# Fitting a nanobody to a helical protein surface

How does a binder cover exposed hydrophobic side chains while satisfying the charges and backbone groups around them? That is the problem posed by this largely helical site on the morphology and auto-aggregation control protein of Enterobacterales.

Target sequence: MDIKQLIYLCNLERERHFGRAAEASFVSQPTLSMRLKNLEKELGVSLINRGNHFGGFTAEGERVLGVGA

Starting nanobody: QVQLVESGGGSVQAGGSLRLSCAASGQTSRIRIMGWFRQAPGKEREGVAALLTRSGTTYYADSVKGRFTVSLDNAKNTVYLQMNSLKPEDTALYYCAAVDLNLPGYGNPNLYQYWGQGTQVTVSA

In silico complex, binder last:
């Protein structure tokens, strides 16, 4: 497990946008998406609601990040 | 602005246990990730365990899962690494590290910003 993947998740939480999170993480957006998908596979749960754009975090994603109402 | 001080290292026989401590001081309220890294002689530094400070969610390297536990005492701003069932392969210099992610666009997420000086763990057969 590469603990840098935690940084990508936190940057997505802050930016609420895949493109801006990729910029904040100094990687391309495809790379950011791949890193986050790998994190979800390692945890065995989906963390992020995806569509054509950032769709928020799942309930599991919110628990992992420690976000509230 | 943040200082990290490790303690608890030492020598043990294989199968033994050690508990490392990392006390954080200074402007600690913005730290989002705390973790442990290690570096054995002739090897690259590797991540061992980390936690997200807001939720307490933890992550472990595969080599230590089930044997090591990372935890945080928020009242003392101290992160611990409980190391059980130690093996000679765990011999390394162990570093505490921390990340402040409050600087989007200027932060480098590939670098932990704060590091301790390290504490030696030696596991003999």
């Amino acid at each position: 497990m590469d603990i840098k993947q935690l940084i990508y998740l936190c940057n997505l939480e802050r930016e609420r946008h895949f493109g801006r999170a990729a910029e904040a993480s100094f990687v391309s957006q495809p790379t950011l998406s791949m890193r986050l998908k790998n994190l979800e596979k390692e945890l065995g749960v989906s963390l992020i609601n995806r569509g054509n754009h950032f769709g928020g975090f799942t309930a599991e994603g919110e628990r992992v990040l420690g976000v509230g109402a | 602005q943040v200082q990290l001080v490790e303690s608890g290292g030492g020598s043990v026989q294989a199968g033994g246990s050690l508990r490392l401590s990392c006390a954080a001081s200074g402007q600690t309220s913005r730290i989002r990730i705390m973790g442990w890294f290690r570096q054995a002689p002739g090897k690259e530094r590797e991540g061992v365990a980390a936690l997200l400070t807001r939720s307490g969610t933890t992550y472990y390297a595969d080599s230590v899962k089930g044997r090591f536990t990372v935890s945080l005492d928020n009242a003392k701003n101290t992160v611990y690494l409980q190391m059980n069932s130690l093996k000679p392969e765990d011999t390394a210099l162990y570093y505490c590290a921390a990340v402040d992610l409050n600087l989007p666009g200027y932060g480098n997420p590939n670098l932990y910003q704060y590091w301790g000086q390290g504490t030696q763990v030696t596991v003999s057969a």

Nothing here is measured: all structures and effects on binding are computed predictions. Numbering is sequential along each chain and follows no antibody scheme.

At the start, binder I33, L52 and Y59 gather around target L6, while binder R32 forms a salt bridge with target E13. Each trial makes one or two swaps in the template, the best design so far, and is judged against it.

## CDR3 and the edges of CDR2

Q: Trial 1 swaps G to M at position 107 and N to F at position 108, in CDR3. G107 grazes target A24 and F26, and N108 rests against F26. True or false: these swaps would impair recognition of the target?

A: True, recognition is predicted to suffer. No reliable bound arrangement emerges. Both new side chains could suit an aromatic neighbour, but the loop may lack room for them.

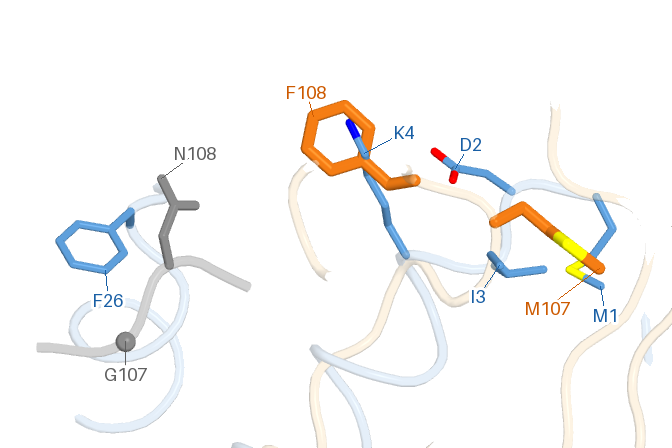
G to M at position 107 and N to F at position 108 are overlaid on the template's pose near target I3, K4 and F26, with old side chains gray, new ones orange and target residues blue. In every panel, a dashed line is a polar contact in that particular model; a bond that most other predictions lack is treated as absent in the text.

Q: Trial 2 swaps N to A at position 102 and G to Y at position 107, in CDR3. N102 has no lasting target contact, and G107 brushes target A24 and F26. Is the variant a stronger or weaker binder than the template?

A: A weaker one, by prediction, and its placement is uncertain. Glycine allows backbone shapes that other residues resist, so losing G107 may matter, though neither swap is tested alone.

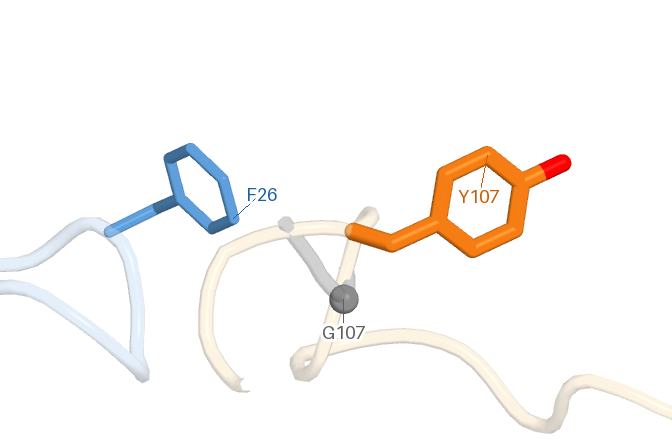
G to Y at position 107 is shown beside target F26.

Q: Trial 3 swaps R to E at position 54, in CDR2, and N to M at position 108. R54 skims target E13, L65, G66 and V67, while N108 lies against target F26. What is the effect on affinity?

A: Predicted affinity decreases, with no dependable pose. Reversing a charge near target E13 could cause repulsion, but the methionine may share the blame.

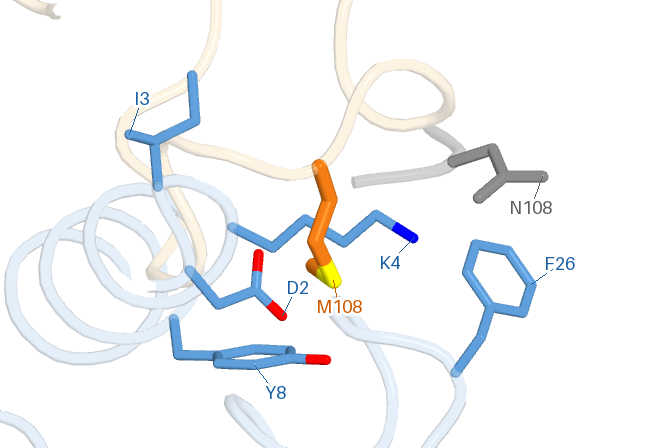
N to M at position 108 is overlaid on the template's pose near target K4, Y8 and F26.

Q: Trial 4 swaps T to I at position 57, in CDR2, and V to I at position 99, in CDR3. T57 touches target V64 and hydrogen-bonds to its backbone, while V99 has no consistent contact. Is the interaction likely to be reinforced?

A: No, it is predicted to be undermined, and the new contacts are uncertain. Isoleucine lacks threonine's hydroxyl, so a lost hydrogen bond is one plausible cost.

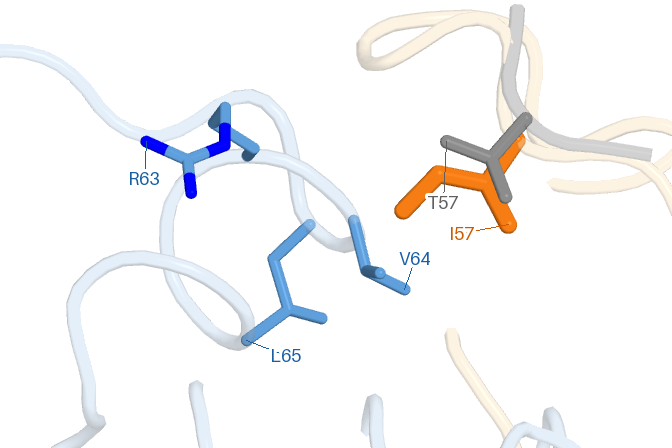
T to I at position 57 is overlaid on the template's pose near target R63, V64 and L65.

Q: Trial 5 swaps G to S at position 105 and L to Q at position 111, in CDR3. G105 only just reaches target F26, and L111 holds no regular contact. True or false: recognition would be impaired?

A: False; predicted recognition improves, and both swaps enter the template. S105 settles against target F26, while Q111 touches target I7 and hydrogen-bonds to the backbone of S25. Binder Y59 gains a hydrogen bond to target Q5, though binder P109 leaves target S25. Glutamine's long, polar-tipped side chain probably suits this mixed surface, but either swap could drive the gain.

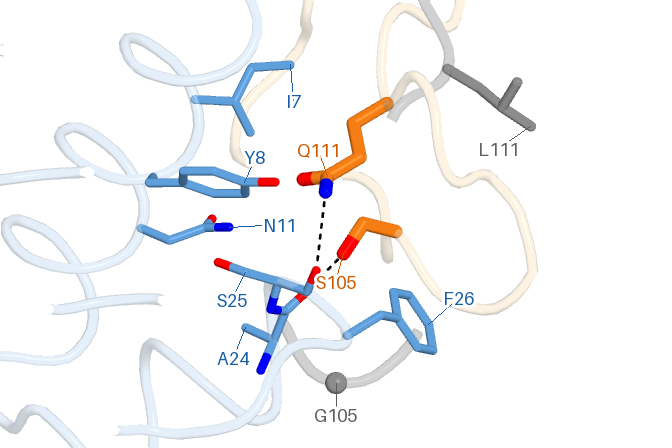
L to Q at position 111 and G to S at position 105 appear with target I7, S25 and F26.

## The hydrophobic centre and its neighbours

Q: Trial 6 swaps Y to F at position 59, in CDR2. Y59 contacts target M1, I3, L6, L39 and L43 and hydrogen-bonds to Q5 and E42. Which describes the variant better, a stronger binder or a weaker one?

A: A stronger binder, as modelled, and it becomes the template. F59 keeps target M1, L6 and L43. Binder F37 now reaches target K4, and binder Y112 hydrogen-bonds to the backbone of target I3. Removing just the hydroxyl helps despite the lost bonds, suggesting that this greasy patch prefers a nonpolar partner.

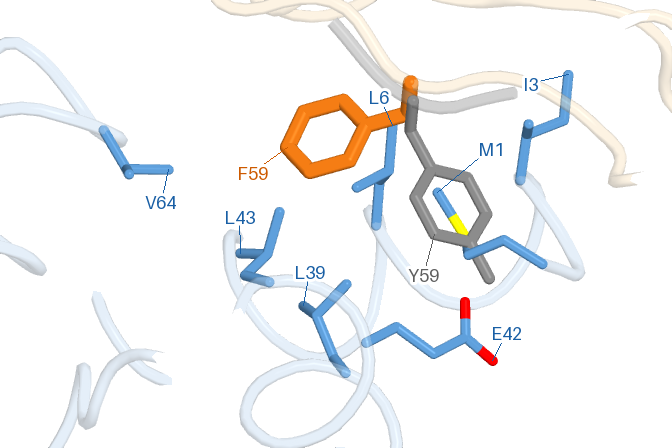
Y to F at position 59 is shown among target M1, L6, E42 and L43.

Q: Trial 7 swaps I to P at position 33, in CDR1, and L to P at position 52, in CDR2. I33 covers target L6, I7 and C10, and L52 bridges target L6 and V64. How does affinity respond?

A: Computed affinity falls sharply, and the variant finds no convincing pose. Proline has less reach and restricts the backbone, so these swaps may disturb both the packing and the nanobody's local shape.

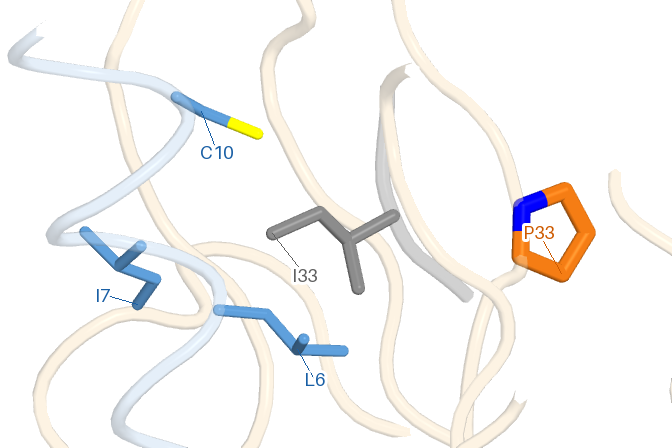
I to P at position 33 is overlaid on the template's pose near target L6, I7 and C10.

Q: Trial 8 swaps L to F at position 101, in CDR3. L101 leans on target C10, and its backbone hydrogen-bonds to target R14. Is this likely to reinforce the interaction?

A: No, the prediction leaves it about as is, and the template keeps leucine. F101 retains both contacts and adds target I7 and N11, while binder F37 loses target K4. The changes may offset each other: touching more residues need not help.

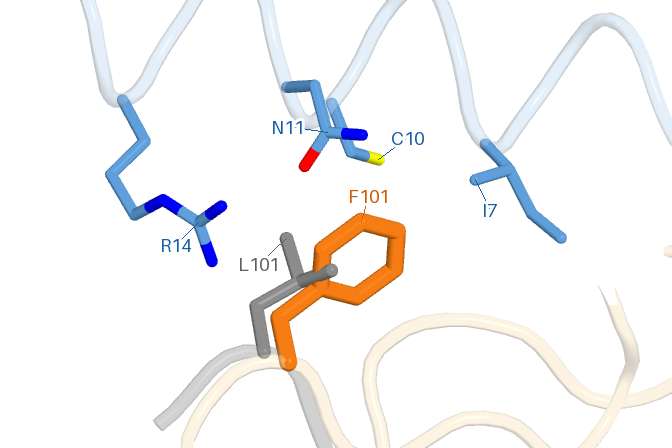
L to F at position 101 appears with target I7, C10, N11 and R14.

Q: Trial 9 swaps L to F at position 52 and S to E at position 55, in CDR2. L52 sits against target L6 and V64, and S55 hydrogen-bonds to the backbone of that valine. True or false: the pair would impair recognition?

A: True, predicted recognition is severely impaired. No trustworthy pose results. The ring may crowd the interface, and a charged glutamate cannot donate a hydrogen bond as serine's hydroxyl can.

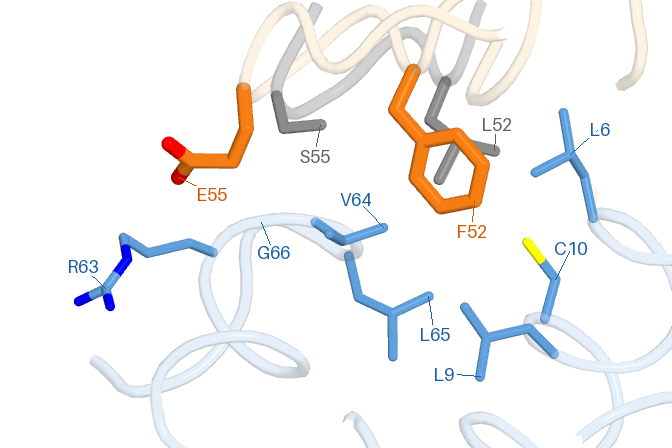
L to F at position 52 and S to E at position 55 appear with target L6, C10 and V64.

Q: Trial 10 swaps I to R at position 33 and N to A at position 110, in CDR3. I33 contacts target L6, I7 and C10, while N110 grazes I7. Is this a stronger or weaker binder than the template?

A: A much weaker one in the prediction, without a settled placement. Burying arginine's charge against nonpolar residues is the likelier problem, although the alanine is not tested separately.

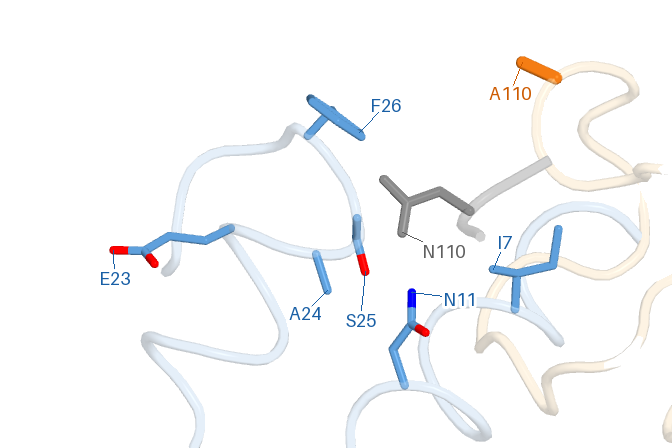
N to A at position 110 is overlaid on the template's pose near target I7, S25 and F26.

Q: Trial 11 swaps R to S at position 54 and T to I at position 57. In this template, R54 forms a salt bridge with target E13 and touches G66, while T57 rests on target V64. What happens to affinity?

A: Modelled affinity decreases greatly, and the bound position is unclear. Serine cannot keep the salt bridge. Isoleucine at position 57 also features in the loss in trial 4, so either swap may contribute.

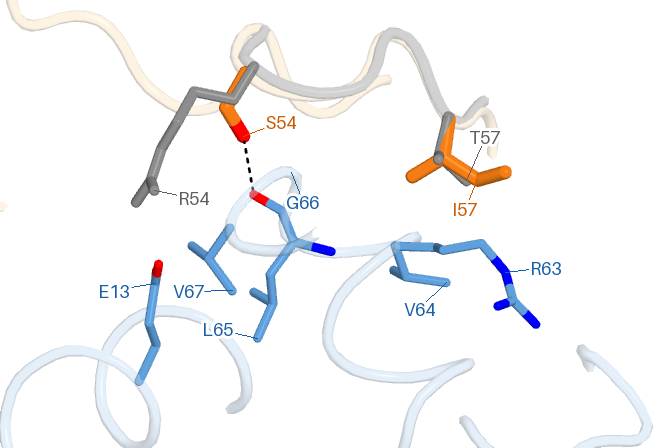
R to S at position 54 and T to I at position 57 appear with target E13, V64 and G66.

Q: Trial 12 swaps I to Q at position 33 and R to T at position 54. I33 lies across target L6, I7 and C10, and R54 pairs with target E13 and touches G66. Is the interaction likely to be reinforced?

A: No, it is predicted to be badly undermined, with no reliable pose. Placing an amide on the hydrophobic patch and removing a favourable charge could both be costly.

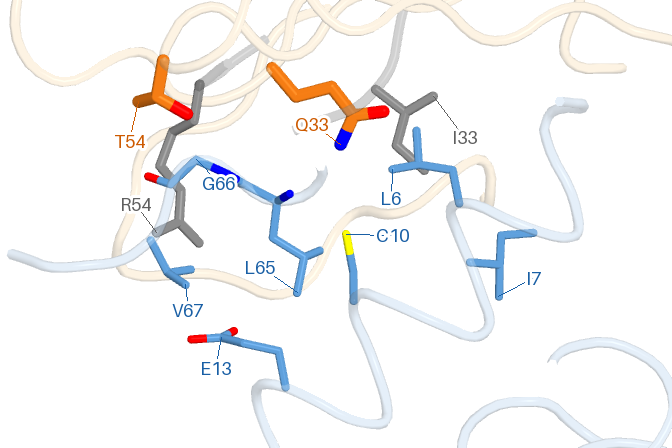
R to T at position 54 and I to Q at position 33 appear with target L6, I7, C10 and E13.

Q: Trial 13 swaps I to V at position 33 and N to Y at position 108. I33 meets target L6, I7 and C10, while N108 now has no persistent contact. True or false: recognition would suffer?

A: True, computed recognition is impaired. V33 keeps only target L6, and Y108 finds no steady partner. Binder F37 loses target K4, and binder Y112 loses its hydrogen bond to target I3. Valine, a carbon smaller than isoleucine, seems too short to span the patch.

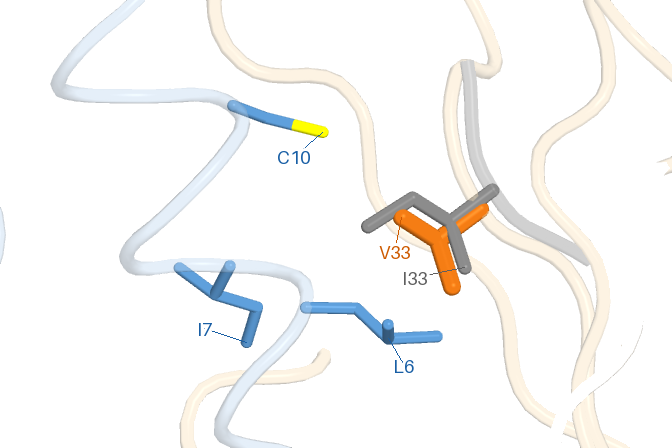
I to V at position 33 is shown against target L6, I7 and C10.

## The target's N-terminal helix and surrounding contacts

Q: Trial 14 swaps F to L at position 59 and N to D at position 110. F59 presses on target M1, L6 and L43, and N110 lightly touches target I7. Is the variant a stronger binder or a weaker one?

A: A far stronger binder, by prediction, and both swaps join the template. L59 fits against target M1, I3, L6, L39 and E42, while D110 forms a salt bridge with target K4. Binder S55 and T57 gain packing against target V64 and L43 respectively, and binder D62 hydrogen-bonds to the backbone of target M1. Binder F37 loses target K4, and binder Y112 loses its bond to target I3.

Leucine may follow this surface better than a flat ring does, while aspartate complements the lysine's charge. Their shares of the gain cannot be separated.

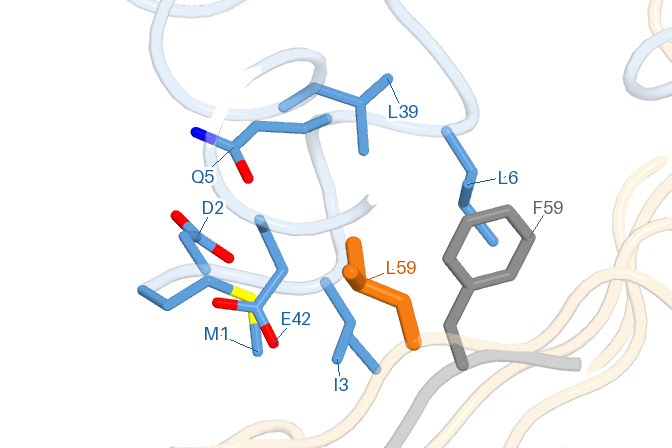
F to L at position 59 is shown among target M1, I3, L6, L39 and E42.

Q: Trial 15 swaps I to L at position 33 and G to N at position 107. I33 spans target L6, I7 and C10, and G107 brushes target F26. How is affinity affected?

A: Predicted affinity decreases. L33 keeps target L6 and I7 but misses C10, while N107 still only skims target F26. Leucine matches isoleucine in size, so branching may matter here, though losing the glycine could also contribute.

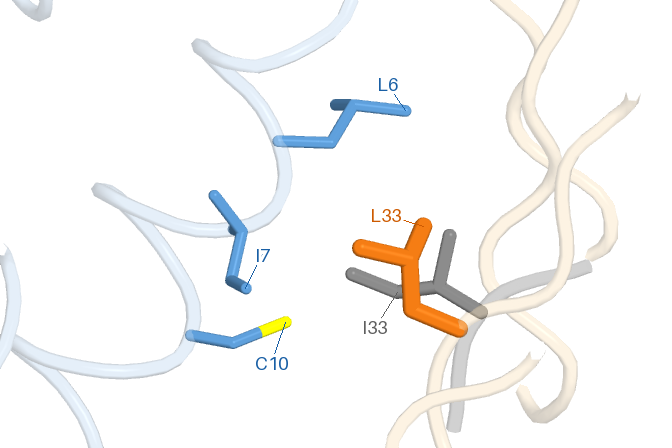
I to L at position 33 appears with target L6, I7 and C10.

Q: Trial 16 swaps S to D at position 55. S55 nestles against target V64 and hydrogen-bonds to its backbone. Is the swap likely to reinforce the interaction?

A: No, this swap alone is predicted to undermine it severely, leaving no credible pose. Together with the glutamate in trial 9, this suggests that the target backbone here accommodates a small hydroxyl much better than a negative charge.

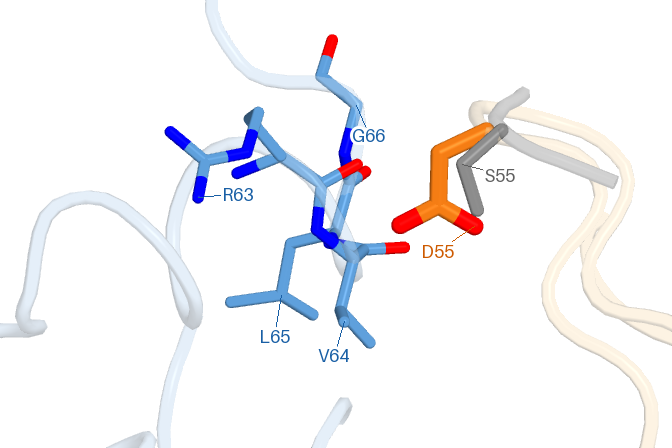
S to D at position 55 is overlaid on the template's pose near target R63, V64, L65 and G66.

Q: Trial 17 swaps L to Y at position 59 and Q to L at position 111, restoring their starting residues. L59 contacts target M1, I3, L6, L39 and E42. Q111 touches target I7 and F26 and hydrogen-bonds to the backbone of S25. True or false: this would impair recognition?

A: True, modelled recognition is greatly impaired. Y59 gains target L43 but loses packing against I3 and E42, and L111 keeps only target I7. Binder L52 also parts from target L6, and binder T57 from target L43 and V64. The larger ring may displace CDR2, while leucine cannot replace glutamine's hydrogen bond.

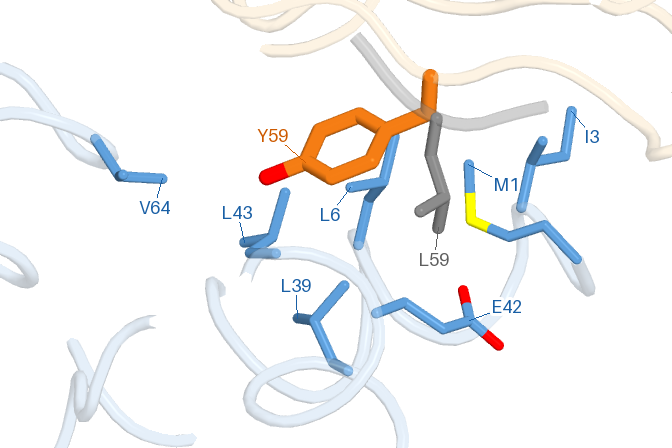
L to Y at position 59 is shown among target M1, I3, L6, L39 and L43.

Q: Trial 18 swaps L to Y at position 52 and V to P at position 99. L52 contacts target L6 and V64, and V99 now rests on target I7. Is the result a stronger or weaker binder?

A: A weaker one, as computed. Y52 keeps both partners, adds target L9 and C10, and hydrogen-bonds to the backbone of L6. P99 still touches target I7, but binder D62 loses its bond to target M1. The contacts alone do not explain the loss; crowding by tyrosine or strain from proline might.

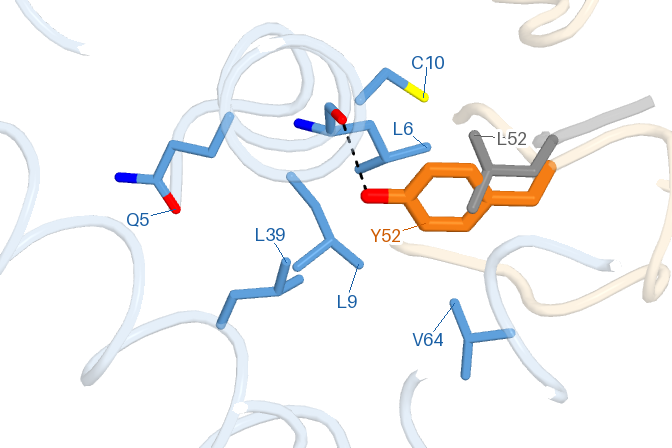
L to Y at position 52 appears with target L6, L9, C10 and V64.

Q: Trial 19 swaps L to M at position 51, in CDR2, and G to I at position 107. L51 has only a glancing contact with target L6, as G107 does with target F26. What is the effect on affinity?

A: Predicted affinity drops steeply. M51 still grazes target L6, I107 has no stable contact, and binder L59 loses target E42. These small changes hardly account for so large a drop. A branched residue replacing glycine may distort CDR3, but the methionine cannot be excluded.

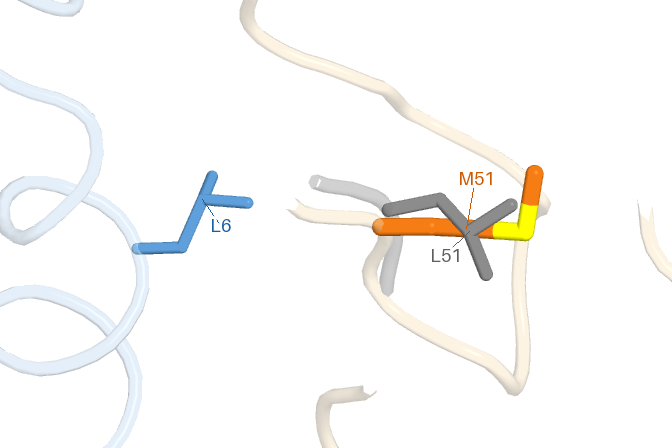
L to M at position 51 is shown beside target L6.

## The interface as a whole

The best design is the template from trial 14, predicted to bind far better than the start, with a confidently modelled interface. It carries Y to L at position 59, G to S at position 105, N to D at position 110 and L to Q at position 111.

Final nanobody: QVQLVESGGGSVQAGGSLRLSCAASGQTSRIRIMGWFRQAPGKEREGVAALLTRSGTTLYADSVKGRFTVSLDNAKNTVYLQMNSLKPEDTALYYCAAVDLNLPSYGNPDQYQYWGQGTQVTVSA

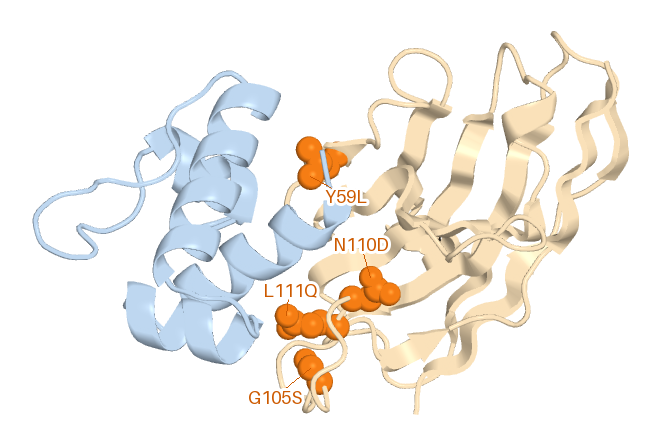
The final complex shows the target in pale blue and the binder in pale orange, with side chains that differ from the start as orange spheres.

The predictions favor aliphatic side chains over the target's hydrophobic centre: binder I33 on target L6, I7 and C10, binder L52 between target L6 and V64, and binder L59 beside target M1, I3 and L39. Around them, they favor matched polar groups. Binder S55 and Q111 hydrogen-bond to the target backbone, while the small S105 and T57 are retained nearby. Binder R32, K65 and D110 pair with target E13, E42 and K4 respectively.

The clearest things to avoid, judging from single swaps, are aspartate at binder position 55 and tyrosine at position 59. With less certainty, because the swaps come in pairs, the predictions also disfavor replacing binder I33, R54, T57 or G107, putting proline or an aromatic ring at position 52, and adding hydrophobic bulk at position 108.